# Variants of a minibinder against SigX

The target was the RNA polymerase sigma factor SigX from Pirellulales.

Target sequence: MGGVSTNSAYVHRVKYLTDQLGDAGVDVVGALFDLTSQRLVRLAVAITRNQCDAEDAVQAVMVRIATRPHQLHSARCAWAYLLQMVRHEALTVLRKRKRLRGLGSLADLVIRRRVDEIELQETNRAVWSALRTLPAEQAEVVVLKIWEEMTFQEIGEILEISPNTAASRYKYALNKLSAKLAGRREEVLHD

Starting binder sequence: MEEVLKEMEKALKKHYRKSPDKNSPKVIAAFILLLSFMRVYERYGDKYKEYLLELYKKMMRIIS

Modelled complex:
């Protein structure tokens, strides 16, 4: 079954902008950042556990696609490819202490468009506090399944794991979250 | 958006009462989406109306 039309529309809007990379220069990168940054940061922060590192990872991806604008043109799904790029960069930031500093004027322009007003929309303290207790590999599956509504096949492609592994990680992660959220659940759902 | 929140709470409470497993992935995922909606609405009101509607639709799809 197709998802809600907004998911299809979002994916098409992303492709529309990525198809224009190379022609409109920095303006298209800015528009793409505005469209995608909140959702990309949401995935990145589940991995880095640090808002600034997550924003740096997304900025690094934006700089990369601005400097090599055609790399997205052959992807079957530009949105999934961006998520994969951000995941890889977030892991790199974790392991190698971020390598973004001093990338030049284009990096400065993209960085100035911070994820200010939406970065904490996912900030229900109980939920995000609980997500931070999970291993990153479990947290990323939760974000992709719940907020991005991806199938386990799609998650497997992004995370480079089997769909069965994605499903198992999701179930295990939700069992852990259930325990962490039990008190909050009683407060909200108990009459 | 307050009406949408009330609908989400009502729908999730109904689903929760009927669920044979109170800790099923569906129940937990739906609850996570409800909490996210509540937080965004509490902090920003209607400023992010489209995003709030997306959270609502996601939750309703999970428990349908």
């Amino acid at each position: 079954m197709g998802g809600v039309s907004t998911n299809s529309a979002y994916v098409h809007r992303v492709k529309y902008l990525t198809d224009q990379l190379g022609d409109a220069g920095v303006d298209v990168v800015g528009a793409l950042f505005d469209l995608t940054s909140q959702r990309l940061v949401r995935l990145a922060v589940a991995i880095t556990r640090n808002q600034c590192d997550a924003e740096d990872a997304v900025q690094a991806v934006m700089v990369r696609i601005a400097t090599r604008p055609h790399q997205l043109h052959s992807a079957r799904c530009a949105w999934a490819y961006l998520l994969q790029m951000v995941r890889h960069e977030a892991l790199t930031v974790l392991r190698k202490r971020k390598r973004l500093r001093g990338l030049g004027s284009l990096a400065d322009l993209v960085i100035r468009r911070r994820v200010d007003e939406i970065e904490l929309q996912e900030t229900n303290r109980a939920v995000w506090s609980a997500l931070r207790t999970l291993p990153a590999e479990q947290a990323e599956v939760v974000v992709l399944k719940i907020w991005e509504e991806m199938t386990f096949q799609e998650i497997g492609e992004i995370l480079e794991i089997s769909p069965n592994t994605a499903a198992s990680r999701y179930k295990y992660a939700l069992n852990k979250l259930s325990a962490k959220l039990a008190g909050r659940r009683e407060e909200v759902l108990h009459d | 958006m307050e009406e949408v929140l009330k609908e989400m709470e009502k729908a999730l409470k109904k689903h929760y009462r009927k669920s044979p497993d109170k800790n099923s992935p569906k129940v937990i995922a739906a609850f996570i989406l409800l909490l996210s909606f509540m937080r965004v609405y509490e902090r920003y009101g209607d400023k992010y109306k489209e995003y709030l509607l997306e959270l609502y639709k996601k939750m309703m799809r999970i428990i349908s």

All structures and binding effects are computed estimates that would need confirming by experiment.

## 1. Position 31

Asparagine in place of Phe31 on the binder lowered predicted binding relative to the starting sequence, which remained the working design. From helix 2, the phenylalanine ring had rested against target Arg184, Arg185, Val188 and Leu189. The variant could not be placed reliably on the target, probably because a small polar amide was a poor partner for these aliphatic side chains and arginine stems.

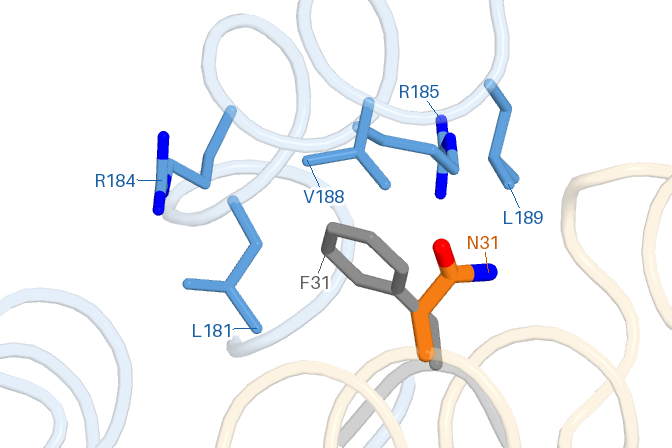
Asparagine (orange) in place of Phe31 (gray), laid onto the earlier design's pose, with target Leu181, Arg184, Arg185, Val188 and Leu189 in blue. The close-ups each come from a single predicted structure, whose polar contacts are dashed; the description keeps to bonds found in a majority of the models.

## 2. Positions 28 and 34

Computationally, the binder carrying methionine in place of both Ile28 and Leu34 bound comparably to the working design, and neither mutation was kept. In helix 2, residue 28 exchanged target Leu174 for Leu177 and Arg185 while staying against Ser178. Residue 34 only grazed target Val188 and Leu189, before and after. One set of nonpolar contacts appeared to serve about as well as the other.

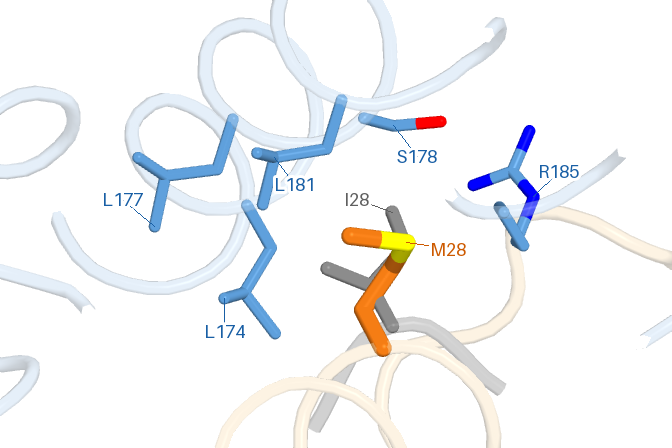
Methionine in place of Ile28, with target Leu174, Leu177, Ser178 and Arg185.

## 3. Positions 16 and 44

The variant with arginine in place of Tyr16 and serine in place of Tyr44 was dropped for weaker predicted binding. Tyr16, in helix 1, had lain against target Arg185 and Leu189, whereas Tyr44, in helix 2, had no lasting partner. No dependable arrangement of the complex emerged. A positive charge beside target Arg185 may have been repulsive, but the mutations were not tested separately.

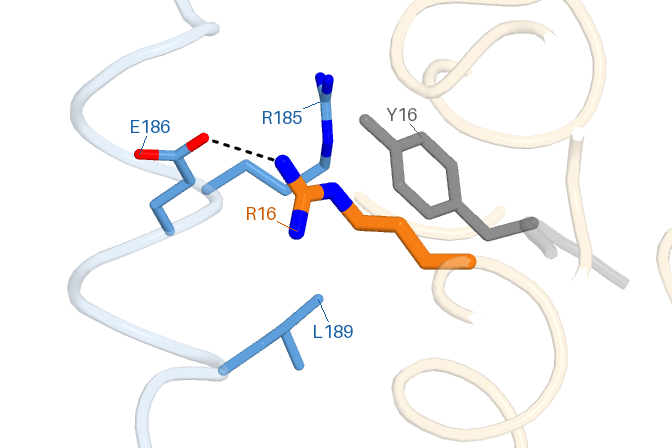
Arginine in place of Tyr16, with target Arg185, Glu186 and Leu189.

## 4. Positions 17 and 28

Lysine in place of Arg17 and threonine in place of Ile28 raised predicted binding sharply, and both entered the working design. In helix 1, Lys17 hydrogen-bonded to the backbone of target Asp191, which arginine had only brushed. Thr28 retained target Leu174 and Ser178 and added Leu177, while binder Ile32 gained target Leu181. The smaller threonine, with a methyl and a hydroxyl, may have suited this mixed leucine and serine surface, although either mutation could have contributed.

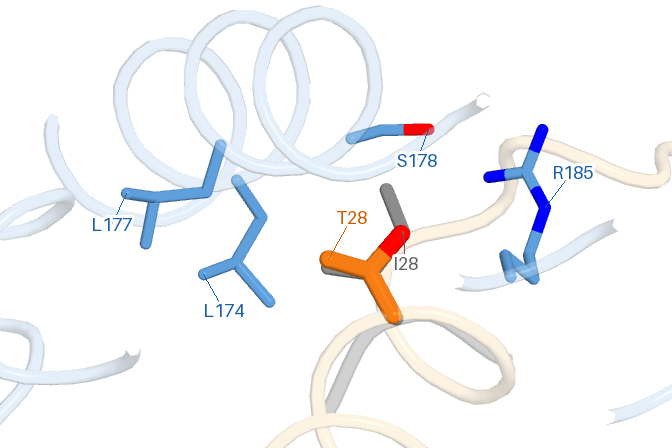
Threonine in place of Ile28, with target Leu174, Leu177 and Ser178.

## 5. Position 39

The binder carrying aspartate in place of Arg39 was computed to bind far more favorably and became the working design. This helix 2 arginine had leaned on target Thr123 and, in the starting complex, had lain near the like charge of target Arg125. Aspartate made only glancing contact with Arg125, suggesting better charge complementarity as the cause. Elsewhere, binder Tyr16 gained a hydrogen bond to target Arg185 and binder Leu35 met target Leu181, though binder Arg43 now brought its own positive charge near Arg125.

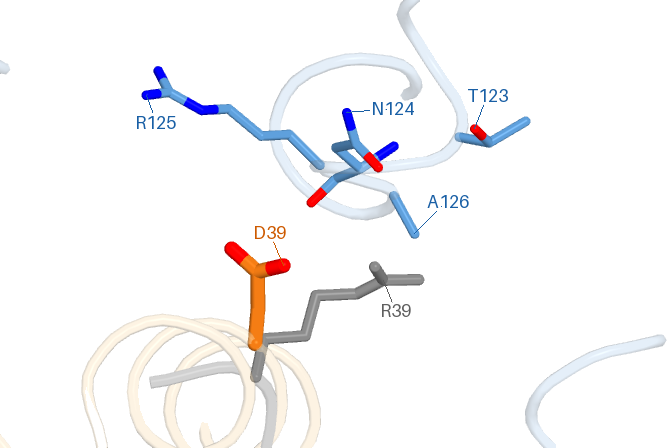
Aspartate in place of Arg39, with target Thr123, Asn124, Arg125 and Ala126.

## 6. Positions 23 and 28

The variant with tyrosine in place of Asn23 and lysine in place of Thr28 was discarded, with much weaker predicted binding. Loop residue 23 lost its hydrogen bonds to target Ser178 and Arg185. Lys28 hydrogen-bonded to target Asn175 but gave up Leu177. The binder shifted, separating its Pro25 from target Leu174 and its Phe31 from target Val188 and Leu189. Either larger side chain could have disturbed the hydrophobic seating of helix 2.

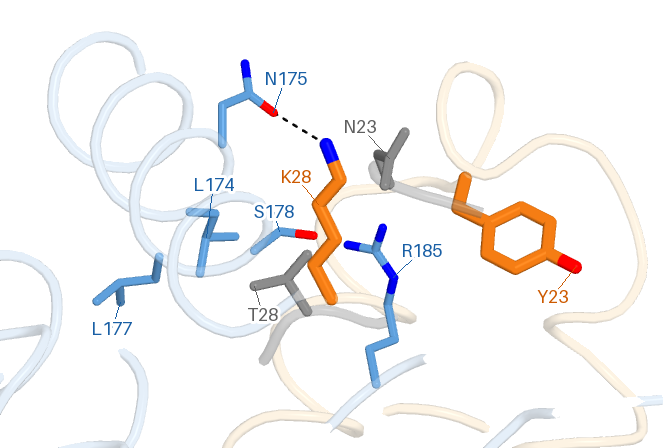
Lysine in place of Thr28 and tyrosine in place of Asn23, with target Leu174, Asn175, Leu177, Ser178 and Arg185.

## 7. Position 58

Phenylalanine in place of Lys58 sent predicted binding steeply down and was not retained. From helix 3, lysine had formed a salt bridge with target Glu149 and a hydrogen bond to the backbone of Trp147. The ring could make neither and lay against target Ile146 and Glu149. Despite new contacts elsewhere, binder Ile32 and Leu35 lost target Leu177 and Leu181, respectively. The rigid ring may therefore have unsettled the central packing without compensating for the lost polar bonds.

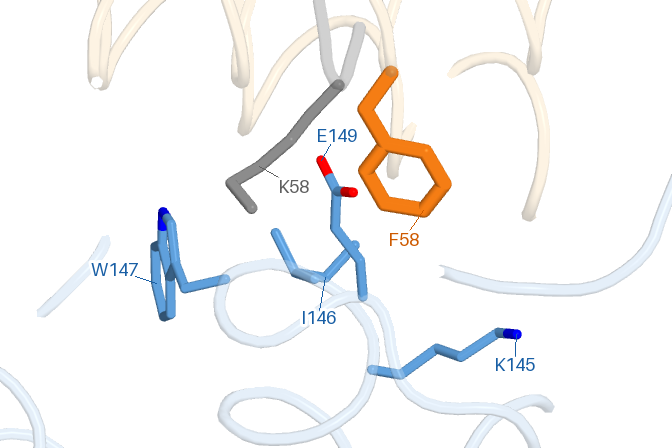
Phenylalanine in place of Lys58, with target Ile146, Trp147 and Glu149.

## 8. Positions 23 and 58

Computationally, the binder carrying leucine in place of Asn23 and arginine in place of Lys58 bound less favorably than the working design, which stood. Leu23 could not reproduce the hydrogen bonds to target Ser178 and Arg185. Arg58 preserved the salt bridge with target Glu149, but its backbone partners changed from target Trp147 to Lys145 and Ile146. Binder Glu54 also approached Glu149, a possible source of repulsion. Neither mutation could be singled out as the cause.

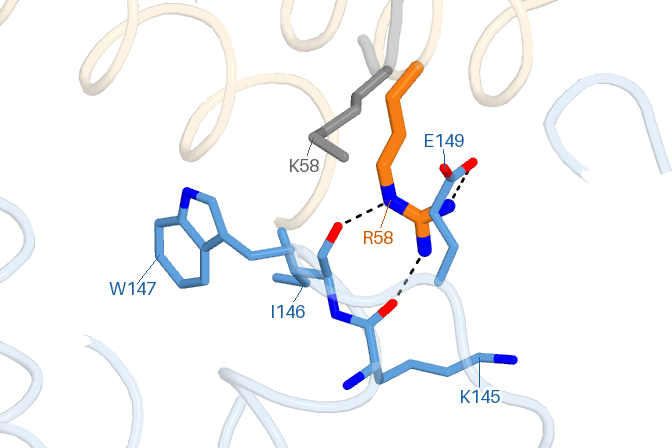
Arginine in place of Lys58, with target Lys145, Ile146, Trp147 and Glu149.

## 9. Position 31

The variant with glutamate in place of Phe31 was rejected, as it was predicted to bind far worse. The ring had spanned target Leu181, Arg184, Arg185, Val188 and Leu189, whereas glutamate engaged only Arg185, forming a salt bridge. Binder Tyr16 and Asn23 lost their hydrogen bonds to that arginine, and binder Thr28 left target Leu177. Despite its arginines, this patch appeared to favor broad nonpolar coverage over charge pairing.

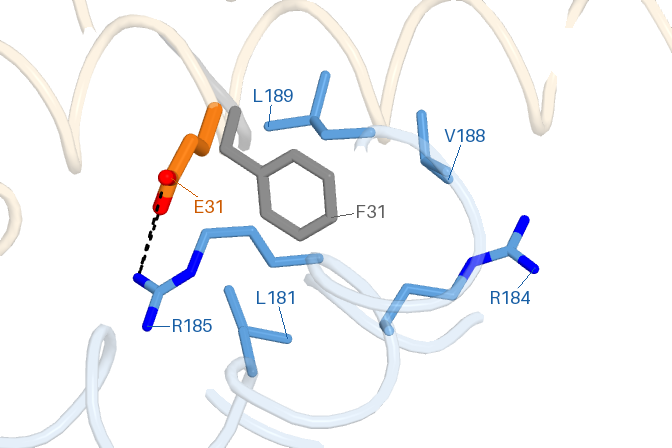
Glutamate in place of Phe31, with target Leu181, Arg184, Arg185, Val188 and Leu189.

## 10. Positions 33 and 35

Lysine in place of Leu33 and tyrosine in place of Leu35 greatly reduced predicted binding, and both were set aside. In helix 2, Leu33 had contacted target Ile146, and Leu35 had nestled against target Val127, Leu181 and Arg184. The variant's binding geometry was too uncertain to interpret. A charge facing a nonpolar surface and crowding by the larger ring were both plausible causes.

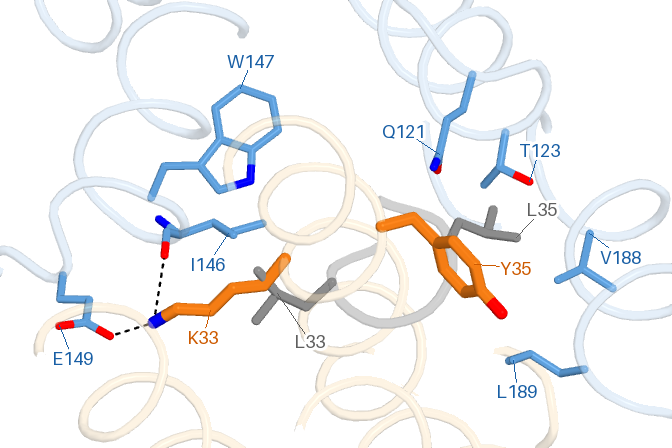
Tyrosine in place of Leu35 and lysine in place of Leu33, with target residues including Thr123, Ile146, Trp147 and Val188.

## 11. Position 36

The binder carrying lysine in place of Ser36 was computed to bind less favorably and was not carried forward. This helix 2 serine had made marginal contact with target Val127 and Trp147. Lysine formed a salt bridge with target Glu119, and binder Tyr51 gained contacts with target Ile118 and Glu119. These added interactions did not explain the decline.

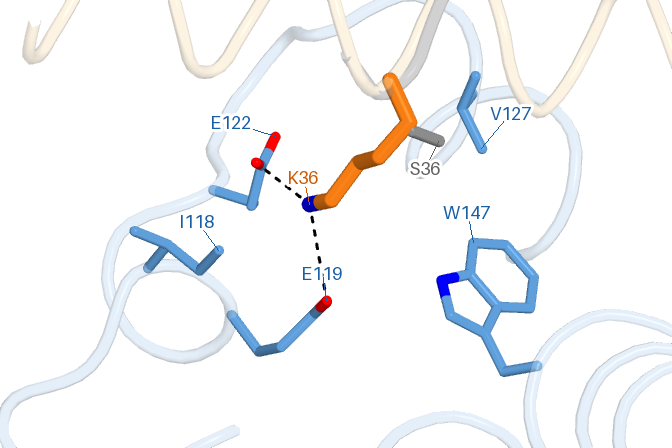
Lysine in place of Ser36, with target Ile118, Glu119, Val127 and Trp147.

## 12. Position 23

The variant with threonine in place of Asn23 showed no clear predicted gain or loss, so asparagine stayed. Threonine only skimmed target Asn175, Ser178 and Arg185. The asparagine's hydrogen bonds disappeared, as did the bond from binder Tyr16 to target Arg185. They seemed to contribute little net stability, perhaps because water could satisfy the same groups.

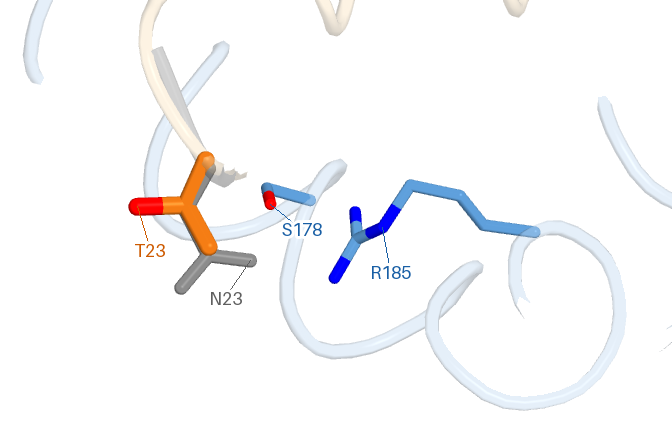
Threonine in place of Asn23, with target Ser178 and Arg185.

## 13. Positions 36 and 58

Aspartate in place of Ser36 and isoleucine in place of Lys58 increased predicted binding, and both joined the working design. Asp36 formed a salt bridge with target Arg125, hydrogen-bonded to Trp147 and rested on Val127. Ile58 gave up lysine's polar bonds but fitted against target Trp147 and Glu149. Binder Leu33 also gained Trp147, while binder Ile32 lost target Val127 and Ile146. The new polar network and a compact side chain at position 58 may both have helped, but their shares were unresolved.

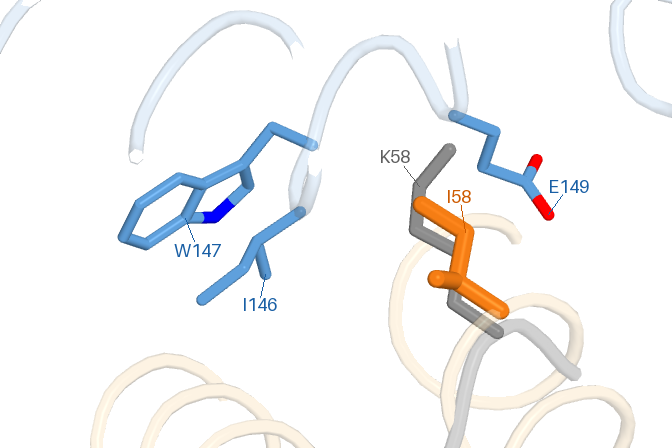
Isoleucine in place of Lys58, with target Ile146, Trp147 and Glu149.

## 14. Position 51

Computationally, the binder carrying serine in place of Tyr51 bound about as well as the working design, which kept tyrosine. From helix 3, Tyr51 had lain against target Gln38 and Arg125 and hydrogen-bonded to target Arg42, Arg125 and Trp147. Serine made no persistent contact. The contacts did not explain why so extensive a loss was tolerated.

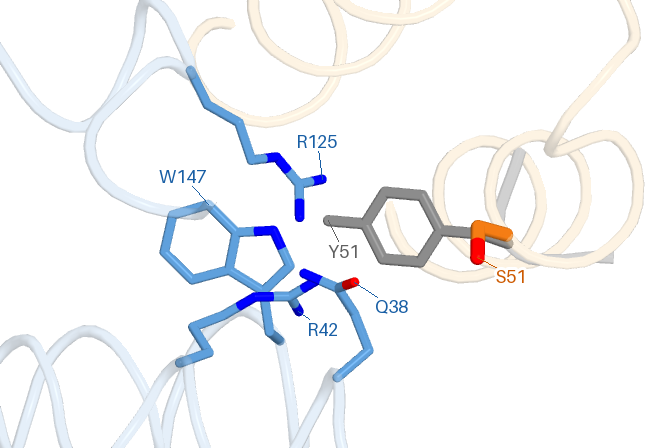
Serine in place of Tyr51, with target Gln38, Arg42, Arg125 and Trp147.

## 15. Positions 32 and 61

The variant with tyrosine in place of Ile32 and histidine in place of Arg61 was dropped for a large loss in predicted binding. Ile32, in helix 2, had sat among target Trp147, Leu177 and Leu181. Arg61, in helix 3, had touched target Thr6 and formed a salt bridge with Glu149. No trustworthy bound structure resulted. Tyrosine may have overfilled the hydrophobic site, and the shorter, mostly neutral histidine was unlikely to sustain the salt bridge.

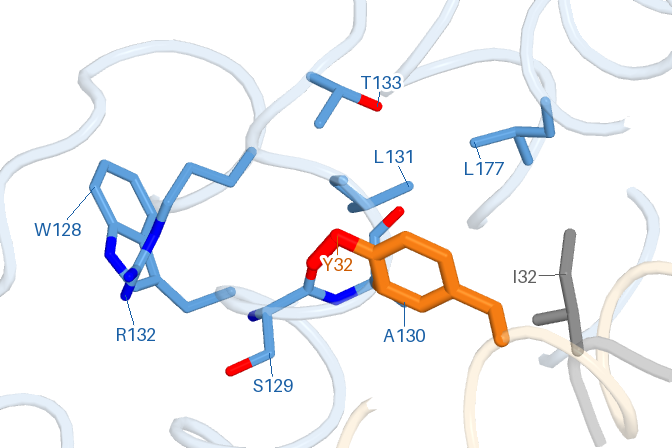
Tyrosine in place of Ile32, with target residues including Trp128, Leu131 and Leu177.

## 16. Positions 17 and 51

Arginine in place of Lys17 and aspartate in place of Tyr51 left predicted binding flat, and neither was adopted. Residue 17 lost what had become a faint contact with target Asp191. Asp51 abandoned the tyrosine's network and merely brushed target Leu120. Position 51 again appeared permissive, and the tolerated return of Arg17 hinted that Thr28 had mattered more in variant 4.

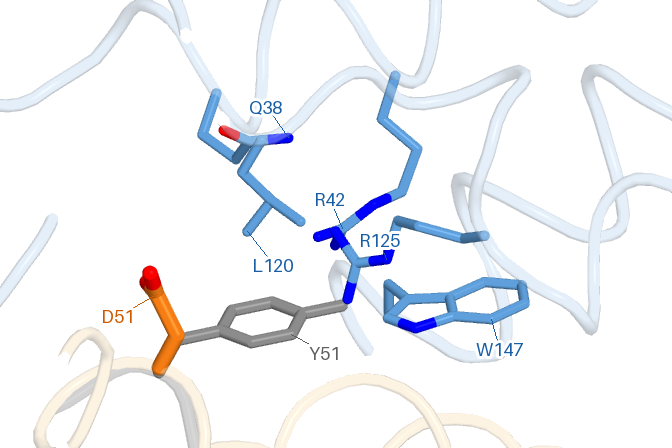
Aspartate in place of Tyr51, with target Gln38, Arg42, Leu120, Arg125 and Trp147.

## 17. Positions 16 and 47

The binder carrying phenylalanine in place of Tyr16 and methionine in place of Lys47 was modelled to bind comparably, leaving the working design unchanged. Phe16 lacked the hydrogen bonds to target Arg185 and Glu186 but still covered Arg185 and Leu189. Loop residue 47 lost its salt bridge with target Glu119. The ring at position 16 thus seemed more important than its hydroxyl, although new contacts, including binder Ile32 with target Val127, may have offset the losses.

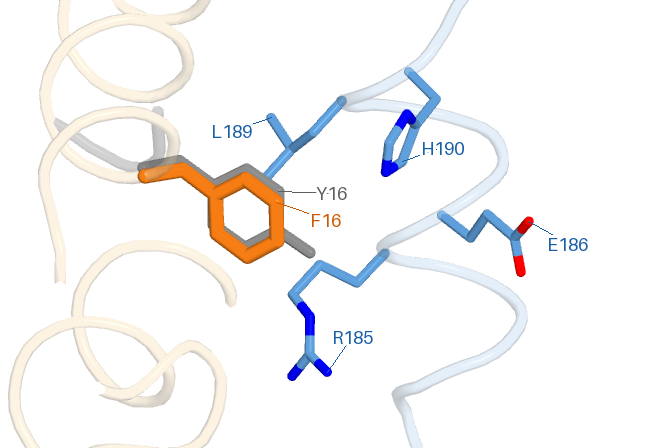
Phenylalanine in place of Tyr16, with target Arg185, Glu186 and Leu189.

## 18. Positions 25 and 31

The variant with aspartate in place of Pro25 and tryptophan in place of Phe31 brought little predicted change and was not kept. Early in helix 2, Asp25 retained target Leu174, reached Tyr170 and formed a salt bridge with Lys171. Trp31 covered target Arg185, Val188 and Leu189 but lost Leu181 and Arg184. Another aromatic ring appeared acceptable here, unless Asp25 masked its cost.

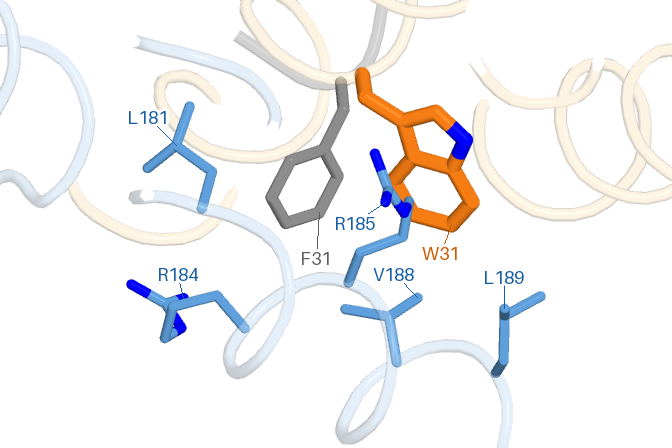
Tryptophan in place of Phe31, with target Leu181, Arg184, Arg185, Val188 and Leu189.

## The resulting design and target preferences

Variant 13 was the best design overall, with far stronger predicted binding than the start and a confidently modelled interface. It carried the mutations to Lys17, Thr28, Asp36, Asp39 and Ile58.

Final binder sequence: MEEVLKEMEKALKKHYKKSPDKNSPKVTAAFILLLDFMDVYERYGDKYKEYLLELYKIMMRIIS

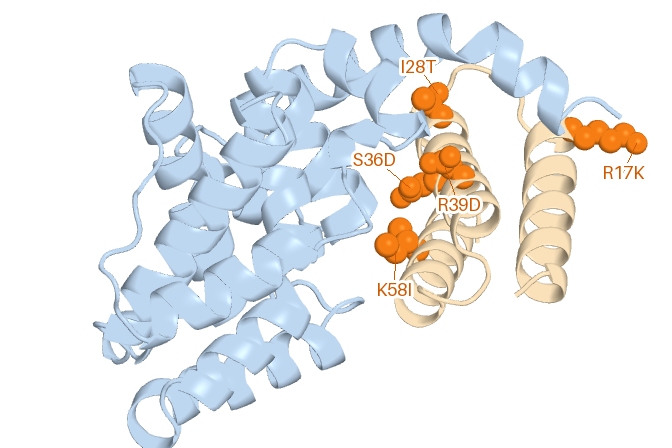
The final complex, with the target pale blue, the binder pale orange and side chains that differ from the start as orange spheres.

The predictions favored an interface carried by helix 2, with an aromatic ring at position 31 against the target surface from Leu181 to Leu189. Beside it they favored aliphatic side chains at 32, 33 and 35 and a small threonine at 28, though that evidence came from paired mutations. Near target Arg125, they preferred aspartate to a positive residue at 39 and probably at 36. Outside this helix, an aromatic residue suited position 16, and isoleucine suited 58 when accompanied by Asp36. The hydrogen bonds from binder positions 23 and 51 appeared dispensable.

The predictions argued most directly against asparagine or glutamate at 31, lysine at 36, arginine at 39 and phenylalanine at 58. Paired mutations also cautioned against positive charge at 16, 28 or 33 and against bulky rings at 32 or 35.